A phenylalanine on a strand beside a valine and a histidine marks this site on the target, an HTH luxR-type domain-containing protein from the Rhizobium/Agrobacterium group. The binder is a nanobody, numbered sequentially along its chain.

Target sequence: MFNNDVYFDLLDWLDTCQHVTPLNFLKRLQKSYGLSGCLYVDAAYSTSGLFVHRHYHSFAPSAEKSITLLGQPILSNVLAQLIRAIEPVDMEDLSQRDKDCMVLRNKLRDLHLPARAVSYPLLSHDGRGAIFAIAHDLPLEEWRDFRRNFDRDLHRLAGKYHAGLIKTLDNDGRDPARKLTRREQETLRWTAAGKSYWETSIILGISERTVRYFMANARLKLDAVSNTQAVAKAVWQGLIPPDLRE

Starting nanobody: QVQLVETGGGLVQAGGSLRLSCAASGSTIFILDMGWFRQAPGKEREFVATIRMYRGRTYYADSVKGRFTISRDNGKNMVYLQMHSLKPEDTAIYYCAARSSESSEDEDGYIYWGQGTQVTVSS

Predicted starting complex, target first:
Amino acid sequence: MFNNDVYFDLLDWLDTCQHVTPLNFLKRLQKSYGLSGCLYVDAAYSTSGLFVHRHYHSFAPSAEKSITLLGQPILSNVLAQLIRAIEPVDMEDLSQRDKDCMVLRNKLRDLHLPARAVSYPLLSHDGRGAIFAIAHDLPLEEWRDFRRNFDRDLHRLAGKYHAGLIKTLDNDGRDPARKLTRREQETLRWTAAGKSYWETSIILGISERTVRYFMANARLKLDAVSNTQAVAKAVWQGLIPPDLRE
Amino acid sequence: QVQLVETGGGLVQAGGSLRLSCAASGSTIFILDMGWFRQAPGKEREFVATIRMYRGRTYYADSVKGRFTISRDNGKNMVYLQMHSLKPEDTAIYYCAARSSESSEDEDGYIYWGQGTQVTVSS
């Protein structure tokens, strides 16, 4: 009942449990490996720069707020380097060759966050980049031993979780930013039943203006150019039931 | 935190044109969409247009399609609303808003708002 059991237990958990949320994944890994904290970032590059599609962490919310106040260039530059990495990046090593990383690390220390951190780059089959990072409060030699023993396991577990999350997004035909809210689904359902915006507003007990807003968001999330196309896509993708059969 | 500042509002005659600008500053890497909402006196705030910051896809309220164009400036976190063929009905305070990856899954995610800029269209 040793380190190998923890790794395989976590693999089994990821294979068998449905709907493992990012926060539950991070908390379970933190507990299982005695980490001081974890971070997951899913991002992408475009010609306009770096975009963070989603992020989760196990640190106090005030710590994240303070980091975002560092200013966009420092955070963007460090994240860009971490996402582009092929192998794990120790934050001490990066800080020795990158002034923005050094500034970021010093700010994290001022917030009483652990000094030891490593970032594991995660690949995405849709061309986006992600990282999983851990923090630990260990002396340097114990930190080196920890990484030697667990880097491969942590990287594989995070890569597996990330691959499963991205696959789920692709199977739905949506990234999480395109996920329909409950109200958007309700509005689409009544539109599919042939109701006008006004009729839908009466049924849902909201203003017609609000119905129009939900339908616009739904069209955006479904990549639809019309309400008819939005309804068709939603039904075909199983996002709303085909109530129109009757 | 993200701060949004609108500029470009003013008085214009019916049939005229106006261009609104919105500058975003702060933690802008978390912004997924930026858009425009408006609120006429005595009415609820309503959606006007949005643009996806990652791929630049745009979306419009039916009442402004063909008359308004939303766009962005690459790398500068600027979003513009070009308004043509303005009508007295377009008179409102126009708000810039941003949807963020920091938002709850259960909401539309527009958690950052500007102070608004007045657009007045006289007949």

All structures and outcomes here are computed predictions about the interface, not measurements. Each candidate is compared with the baseline, the best design so far. Mutated residues belong to the nanobody, and the partners they touch belong to the target.

## Candidate 1

What do Phe30 to Arg and Ser101 to Asp do? In CDR1, Phe30 rests against Val52, His55, Thr68 and Leu75. In CDR3, Ser101 hydrogen-bonds to the Val52 backbone and touches His53.

Result: This is a far poorer predicted binder, with no reliable placement on the target. Both mutations bring charge into close contacts with largely uncharged partners, which may be costly.

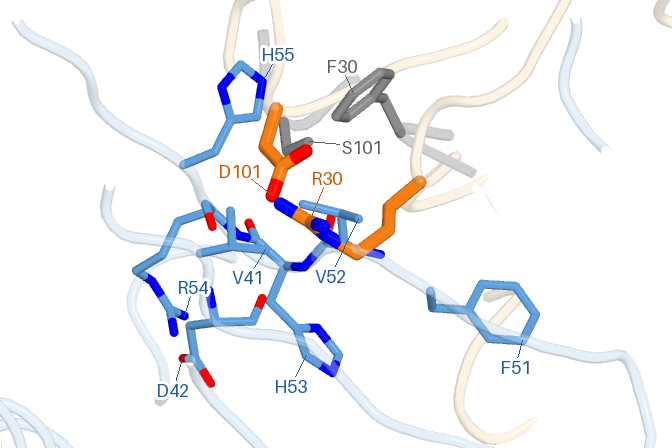
Phe30 to Arg and Ser101 to Asp are overlaid on the baseline pose near target Val52, His53 and His55, with old side chains gray, new ones orange and target residues blue. The close-ups each come from a single predicted structure, whose polar contacts are dashed; the text goes by what most predictions agree on, which may be fewer bonds.

## Candidate 2

How do Ile29 to Thr, Phe30 to His and Arg52 to Leu fare? Ile29 pairs backbones with Val52 and touches Val52, Gln72 and Leu75, beside Phe30's patch. Arg52, in CDR2, lies near the like-charged Arg178.

Result: They are predicted to impair binding severely, leaving the pose uncertain. Making CDR1 more polar may cost more than removing a repulsion gains.

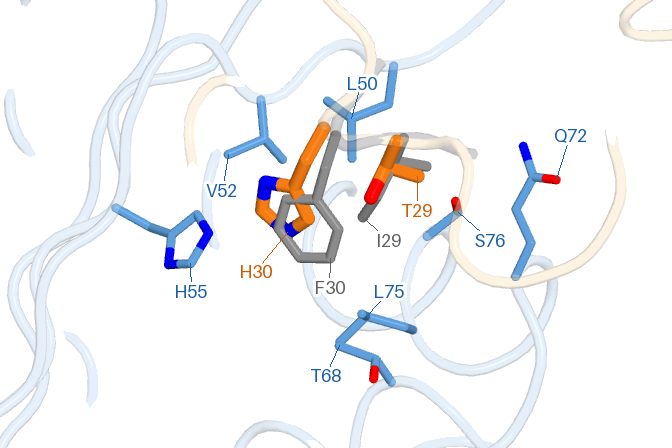
Ile29 to Thr and Phe30 to His are overlaid on the baseline pose near target Val52, His55 and Leu75.

## Candidate 3

What about Thr28 to Asp with Glu105 to Gln? Thr28, in CDR1, hydrogen-bonds to Gln72, while Glu105, in CDR3, has no lasting partner.

Result: The pair is expected to hurt badly, and no dependable complex emerges. Disturbing the Gln72 bond could contribute, but the contacts hardly explain so large a loss.

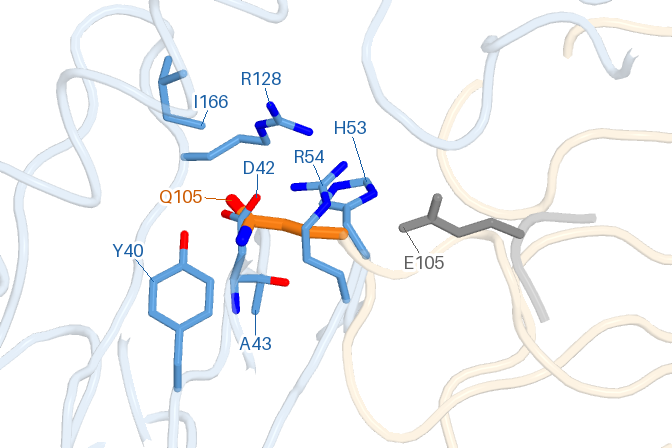
Glu105 to Gln is overlaid on the baseline pose near target His53, Arg54 and Arg128.

## Candidate 4

What happens with Met53 to Tyr, Tyr54 to Phe and Arg57 to His, all in CDR2? Met53 touches Phe51, Tyr54 lies against Ala44, Ser46, Phe51 and His53, and Arg57 forms a salt bridge with Asp223.

Result: The candidate is a much poorer predicted binder and finds no convincing pose. Histidine probably cannot sustain the salt bridge, though either aromatic change could also matter.

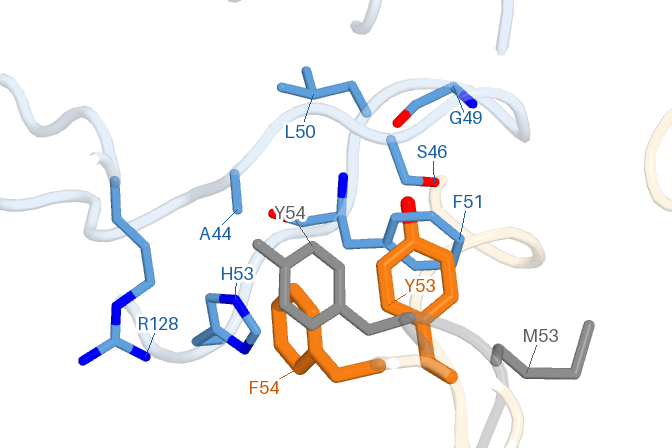
Tyr54 to Phe and Met53 to Tyr are overlaid on the baseline pose near target Ala44, Phe51 and His53.

## Candidate 5

How do Arg99 to Lys and Glu105 to Leu compare with the baseline? In CDR3, Arg99 only grazes Ala177, and Glu105 has no regular contact.

Result: They are predicted to improve binding, and both enter the baseline. The pose shifts, with Leu105 against Pro61 and Glu64 and Lys99 unengaged. Nanobody Arg55 gains a hydrogen bond to the target's Asn171 backbone, and nanobody Arg52 now touches the like-charged target Arg174. Leucine plausibly suits the proline ring and avoids repelling Glu64, although its effect is not isolated.

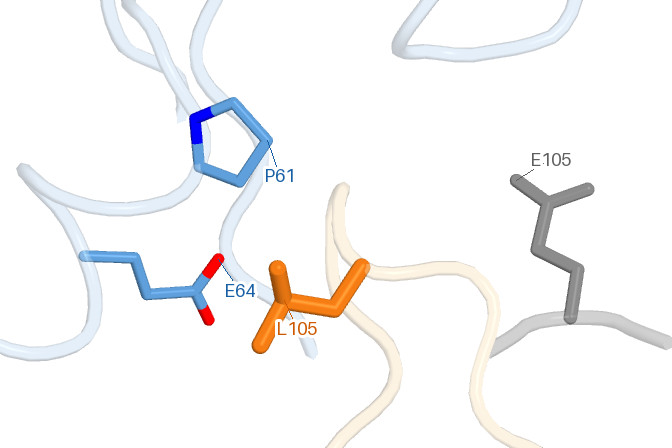
Glu105 to Leu is shown near target Pro61 and Glu64, with the old binder laid onto the new pose.

## Candidate 6

What follows from Leu32 to Ala and Arg52 to Tyr? Leu32, in CDR1, touches His53, while Arg52 lies against Asp172 and Arg174.

Result: This is a better predicted binder, and both mutations carry forward. Tyr52 contacts Phe51, Asp172 and Arg174 and hydrogen-bonds to the Asp172 backbone, while Ala32 just brushes Phe51 and Arg174. A neutral ring may fill this space without repelling Arg174.

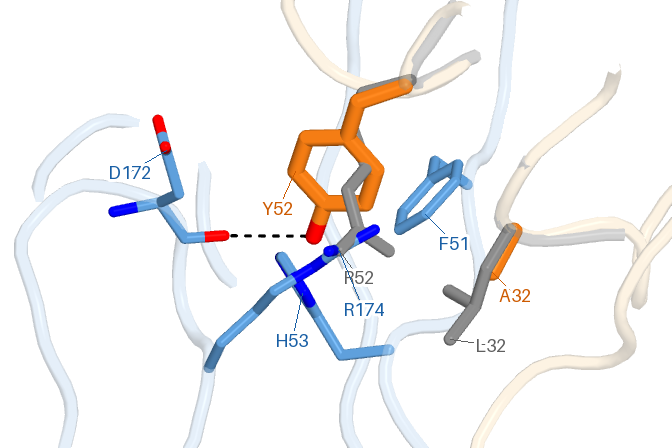
Arg52 to Tyr and Leu32 to Ala are shown near target Phe51, Asp172 and Arg174, with the old binder laid onto the new pose.

## Candidate 7

What do Tyr52 to Arg and Met53 to Arg do together? Tyr52 holds the contacts just described, and Met53 scarcely reaches Phe51.

Result: They are expected to hurt greatly, with no trustworthy pose. Two adjacent positive charges near target Arg174 may be too many.

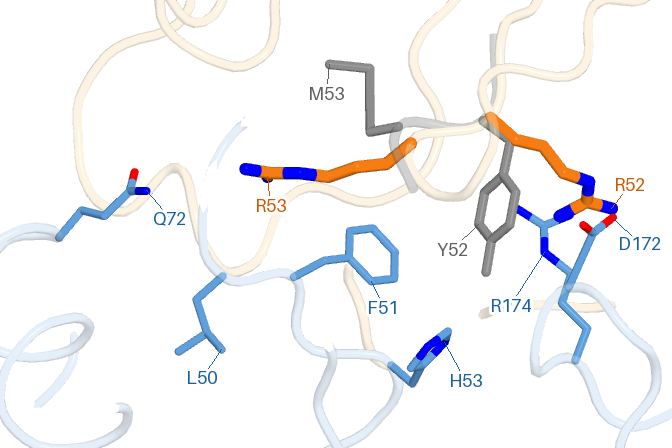
Tyr52 to Arg and Met53 to Arg are overlaid on the baseline pose near target Phe51, Asp172 and Arg174.

## Candidate 8

What comes of Arg55 to Tyr and Ser103 to Leu? Arg55, in CDR2, hydrogen-bonds to the Asn171 backbone, and Ser103, in CDR3, sits against His55.

Result: The pair is predicted to impair binding sharply, and the placement becomes unreliable. Tyrosine may miss the backbone bond, and leucine may crowd His55.

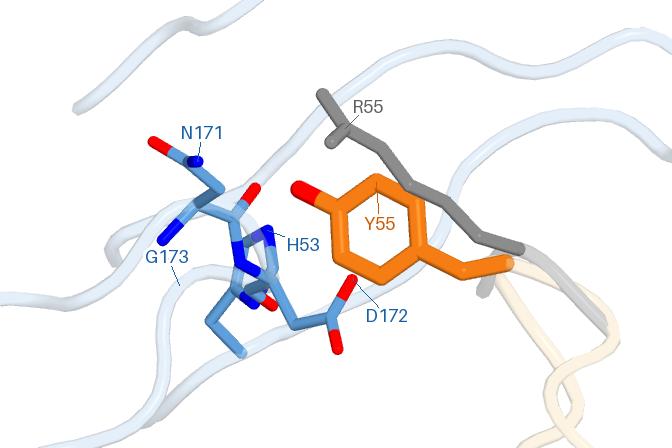
Arg55 to Tyr is overlaid on the baseline pose near target Asn171 and Asp172.

## Candidate 9

How about Phe30 to Tyr and Lys99 to Tyr? Phe30 still meets Val52, His55, Thr68 and Leu75, whereas Lys99 has no consistent partner.

Result: A far poorer predicted binder emerges, without a settled pose. All three replacements tried at position 30 add polarity, which that patch may dislike, but none is tested alone.

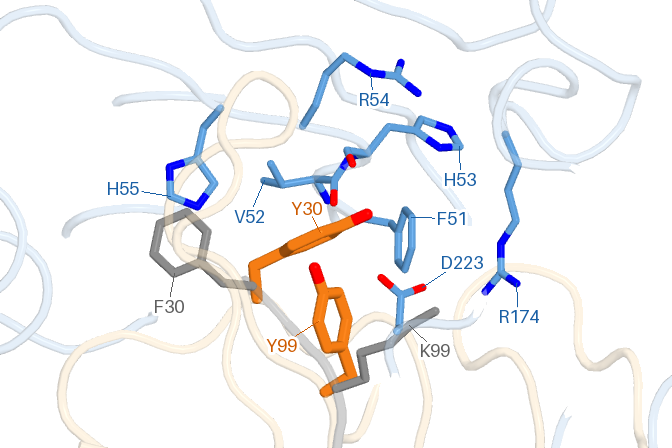
Phe30 to Tyr and Lys99 to Tyr are overlaid on the baseline pose near target Val52, His55 and Arg174.

## Candidate 10

What is the effect of Ser27 to Gly and Ile29 to Leu in CDR1? Ser27 hydrogen-bonds to the Thr68 backbone. Ile29 touches Val52, Gln72 and Ser76, and its backbone bonds to Gln72.

Result: Predicted binding is about the same, so the baseline stays. In a shifted pose, Gly27 loses contact, while Leu29 trades Ser76 for Leu75 and keeps its other partners. The Ser27 bond seems dispensable here, and position 29 appears to accept either branched hydrophobic residue.

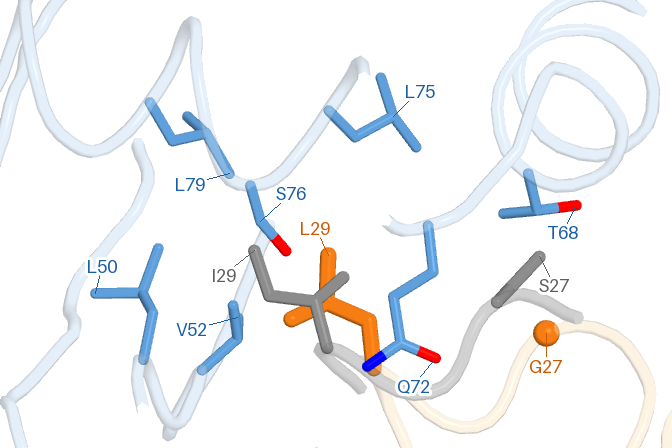
Ile29 to Leu and Ser27 to Gly are shown near target Val52, Thr68, Gln72 and Leu75.

## Candidate 11

What do Ala32 to Ile, Met53 to Arg and Ser100 to Thr bring? Ala32 skims Phe51 and Arg174, Met53 skims Phe51, and Ser100, in CDR3, has no lasting contact.

Result: The trio is expected to help and joins the baseline. Ile32 meets Phe51 and His53, Arg53 rests on Phe51 and hydrogen-bonds to Ser48, and Thr100 stays unengaged. The pose shifts, bringing nanobody Asp33 and framework Phe37 onto target Trp236 and Ala232, respectively, while Tyr52 gives up Phe51 and its Asp172 backbone bond.

Fuller coverage of Phe51 may explain the gain. Arg53 also appears in candidate 7, so its value seems to depend on its neighbors.

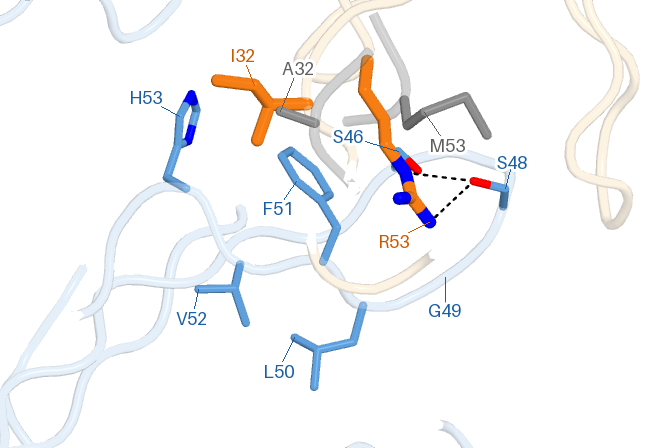
Met53 to Arg and Ala32 to Ile are shown near target Ser48, Phe51 and His53.

## Candidate 12

What happens with Asp33 to Ser and Asp108 to Met? Asp33, in CDR1, touches Trp236. Asp108, in CDR3, forms a salt bridge with Arg178, touches Lys233 and hydrogen-bonds to Gln237.

Result: They are predicted to impair binding heavily, and no credible pose remains. Methionine cannot form that salt bridge, a likely cost in such basic surroundings.

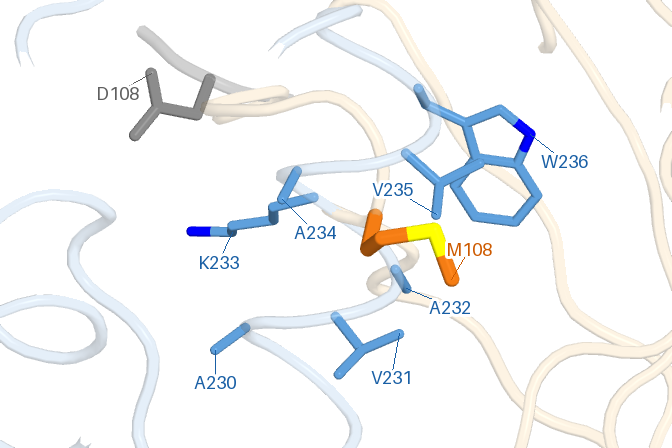
Asp108 to Met is overlaid on the baseline pose near target Lys233 and Trp236.

## Candidate 13

How do Gly26 to Leu and Glu102 to Gln fare? Gly26, in CDR1, has no regular partner. Glu102, in CDR3, pairs backbones with His53 and His55 and lies against Arg54 and Tyr56, forming a salt bridge and a hydrogen bond, respectively.

Result: This is a much poorer predicted binder. Gln102 keeps the backbone pairing but loses Tyr56, and the Arg54 salt bridge becomes a hydrogen bond. The charge probably matters, though Leu26, also without a partner, could strain its loop.

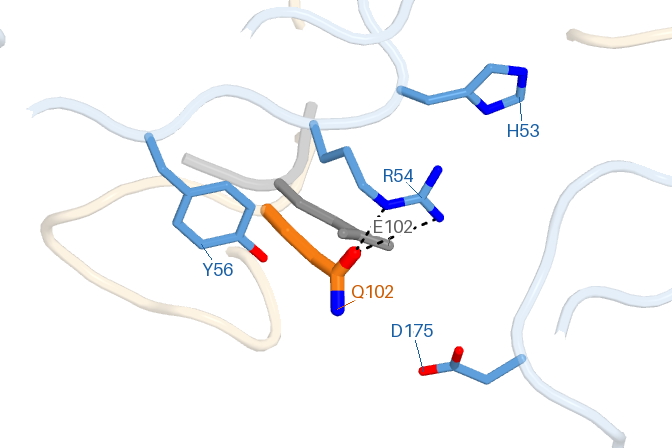
Glu102 to Gln is shown near target His53, Arg54 and Tyr56.

## Candidate 14

What about Arg53 to Asn with Asp106 to Gln? Arg53 engages Ser48 and Phe51. Asp106, in CDR3, forms a salt bridge with Lys233 but sits near the like-charged Asp223.

Result: The mutations are expected to hurt. Asn53 keeps only Phe51, Gln106 loses contact, and nanobody Phe47 no longer pairs backbones with target Ala192. The lost bonds seem to outweigh any relief from repulsion.

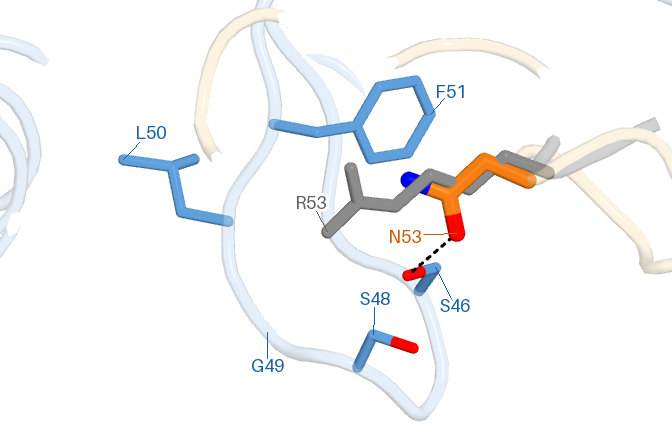
Arg53 to Asn is shown near target Ser48 and Phe51.

## Candidate 15

What do Tyr59 to Trp, Ser103 to Lys and Ser104 to Asp do? Tyr59, in CDR2, touches Pro242. In CDR3, Ser103 touches His55, while Ser104 pairs backbones with His55 and hydrogen-bonds to the His57 backbone.

Result: They are predicted to impair binding greatly. Trp59 and Asp104 make no stable contact, and Lys103 moves to Glu64. The larger residues may pull CDR3 off the target strand.

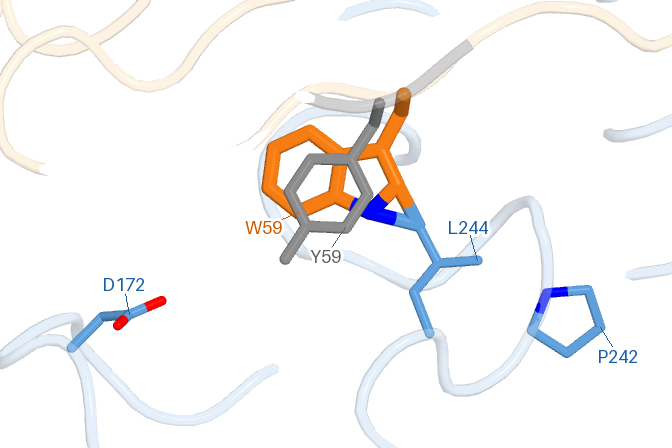
Tyr59 to Trp is shown near target Asp172 and Pro242.

## What the target favors

Candidate 11 is the best design, a far better predicted binder than the start, with a confidently modelled interface. It carries Leu32 to Ile, Arg52 to Tyr, Met53 to Arg, Arg99 to Lys, Ser100 to Thr and Glu105 to Leu.

Final nanobody: QVQLVETGGGLVQAGGSLRLSCAASGSTIFIIDMGWFRQAPGKEREFVATIYRYRGRTYYADSVKGRFTISRDNGKNMVYLQMHSLKPEDTAIYYCAAKTSESSLDEDGYIYWGQGTQVTVSS

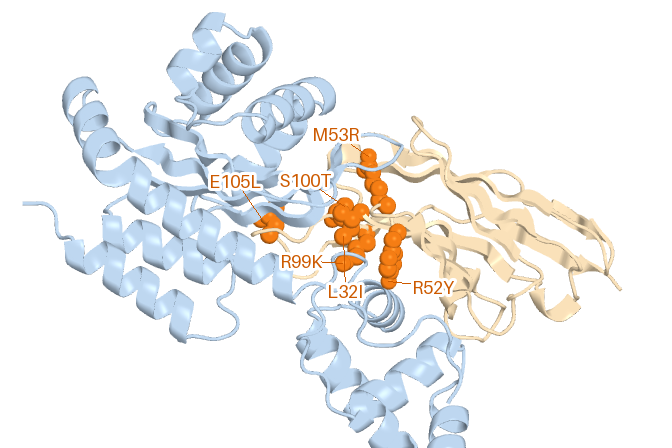
The final complex has the target in pale blue, the binder in pale orange and the side chains that differ from the start as orange spheres.

Every candidate combines mutations, so single-position preferences are inferences. The predictions favor hydrophobic nanobody residues at 29, 30 and 32 over the target's Phe51 to His55 strand, and small serines at 101, 103 and 104 alongside it. In CDR2, they favor Tyr52 against target Arg174, with Arg53 and Tyr54 on target Phe51. Nanobody Leu105 rests on target Glu64, while Asp33, Phe37, Tyr52 and Ile111 help cover target Trp236.

They also favor matched charges: nanobody Glu102, Asp106 and Asp108 face target Arg54, Lys233 and Arg178, and nanobody Arg55 and Arg57 face target Asp126 and Asp172. They argue against neutralizing those nanobody acids, adding polarity at position 30, placing arginines at both 52 and 53, or enlarging the serines that follow the target strand.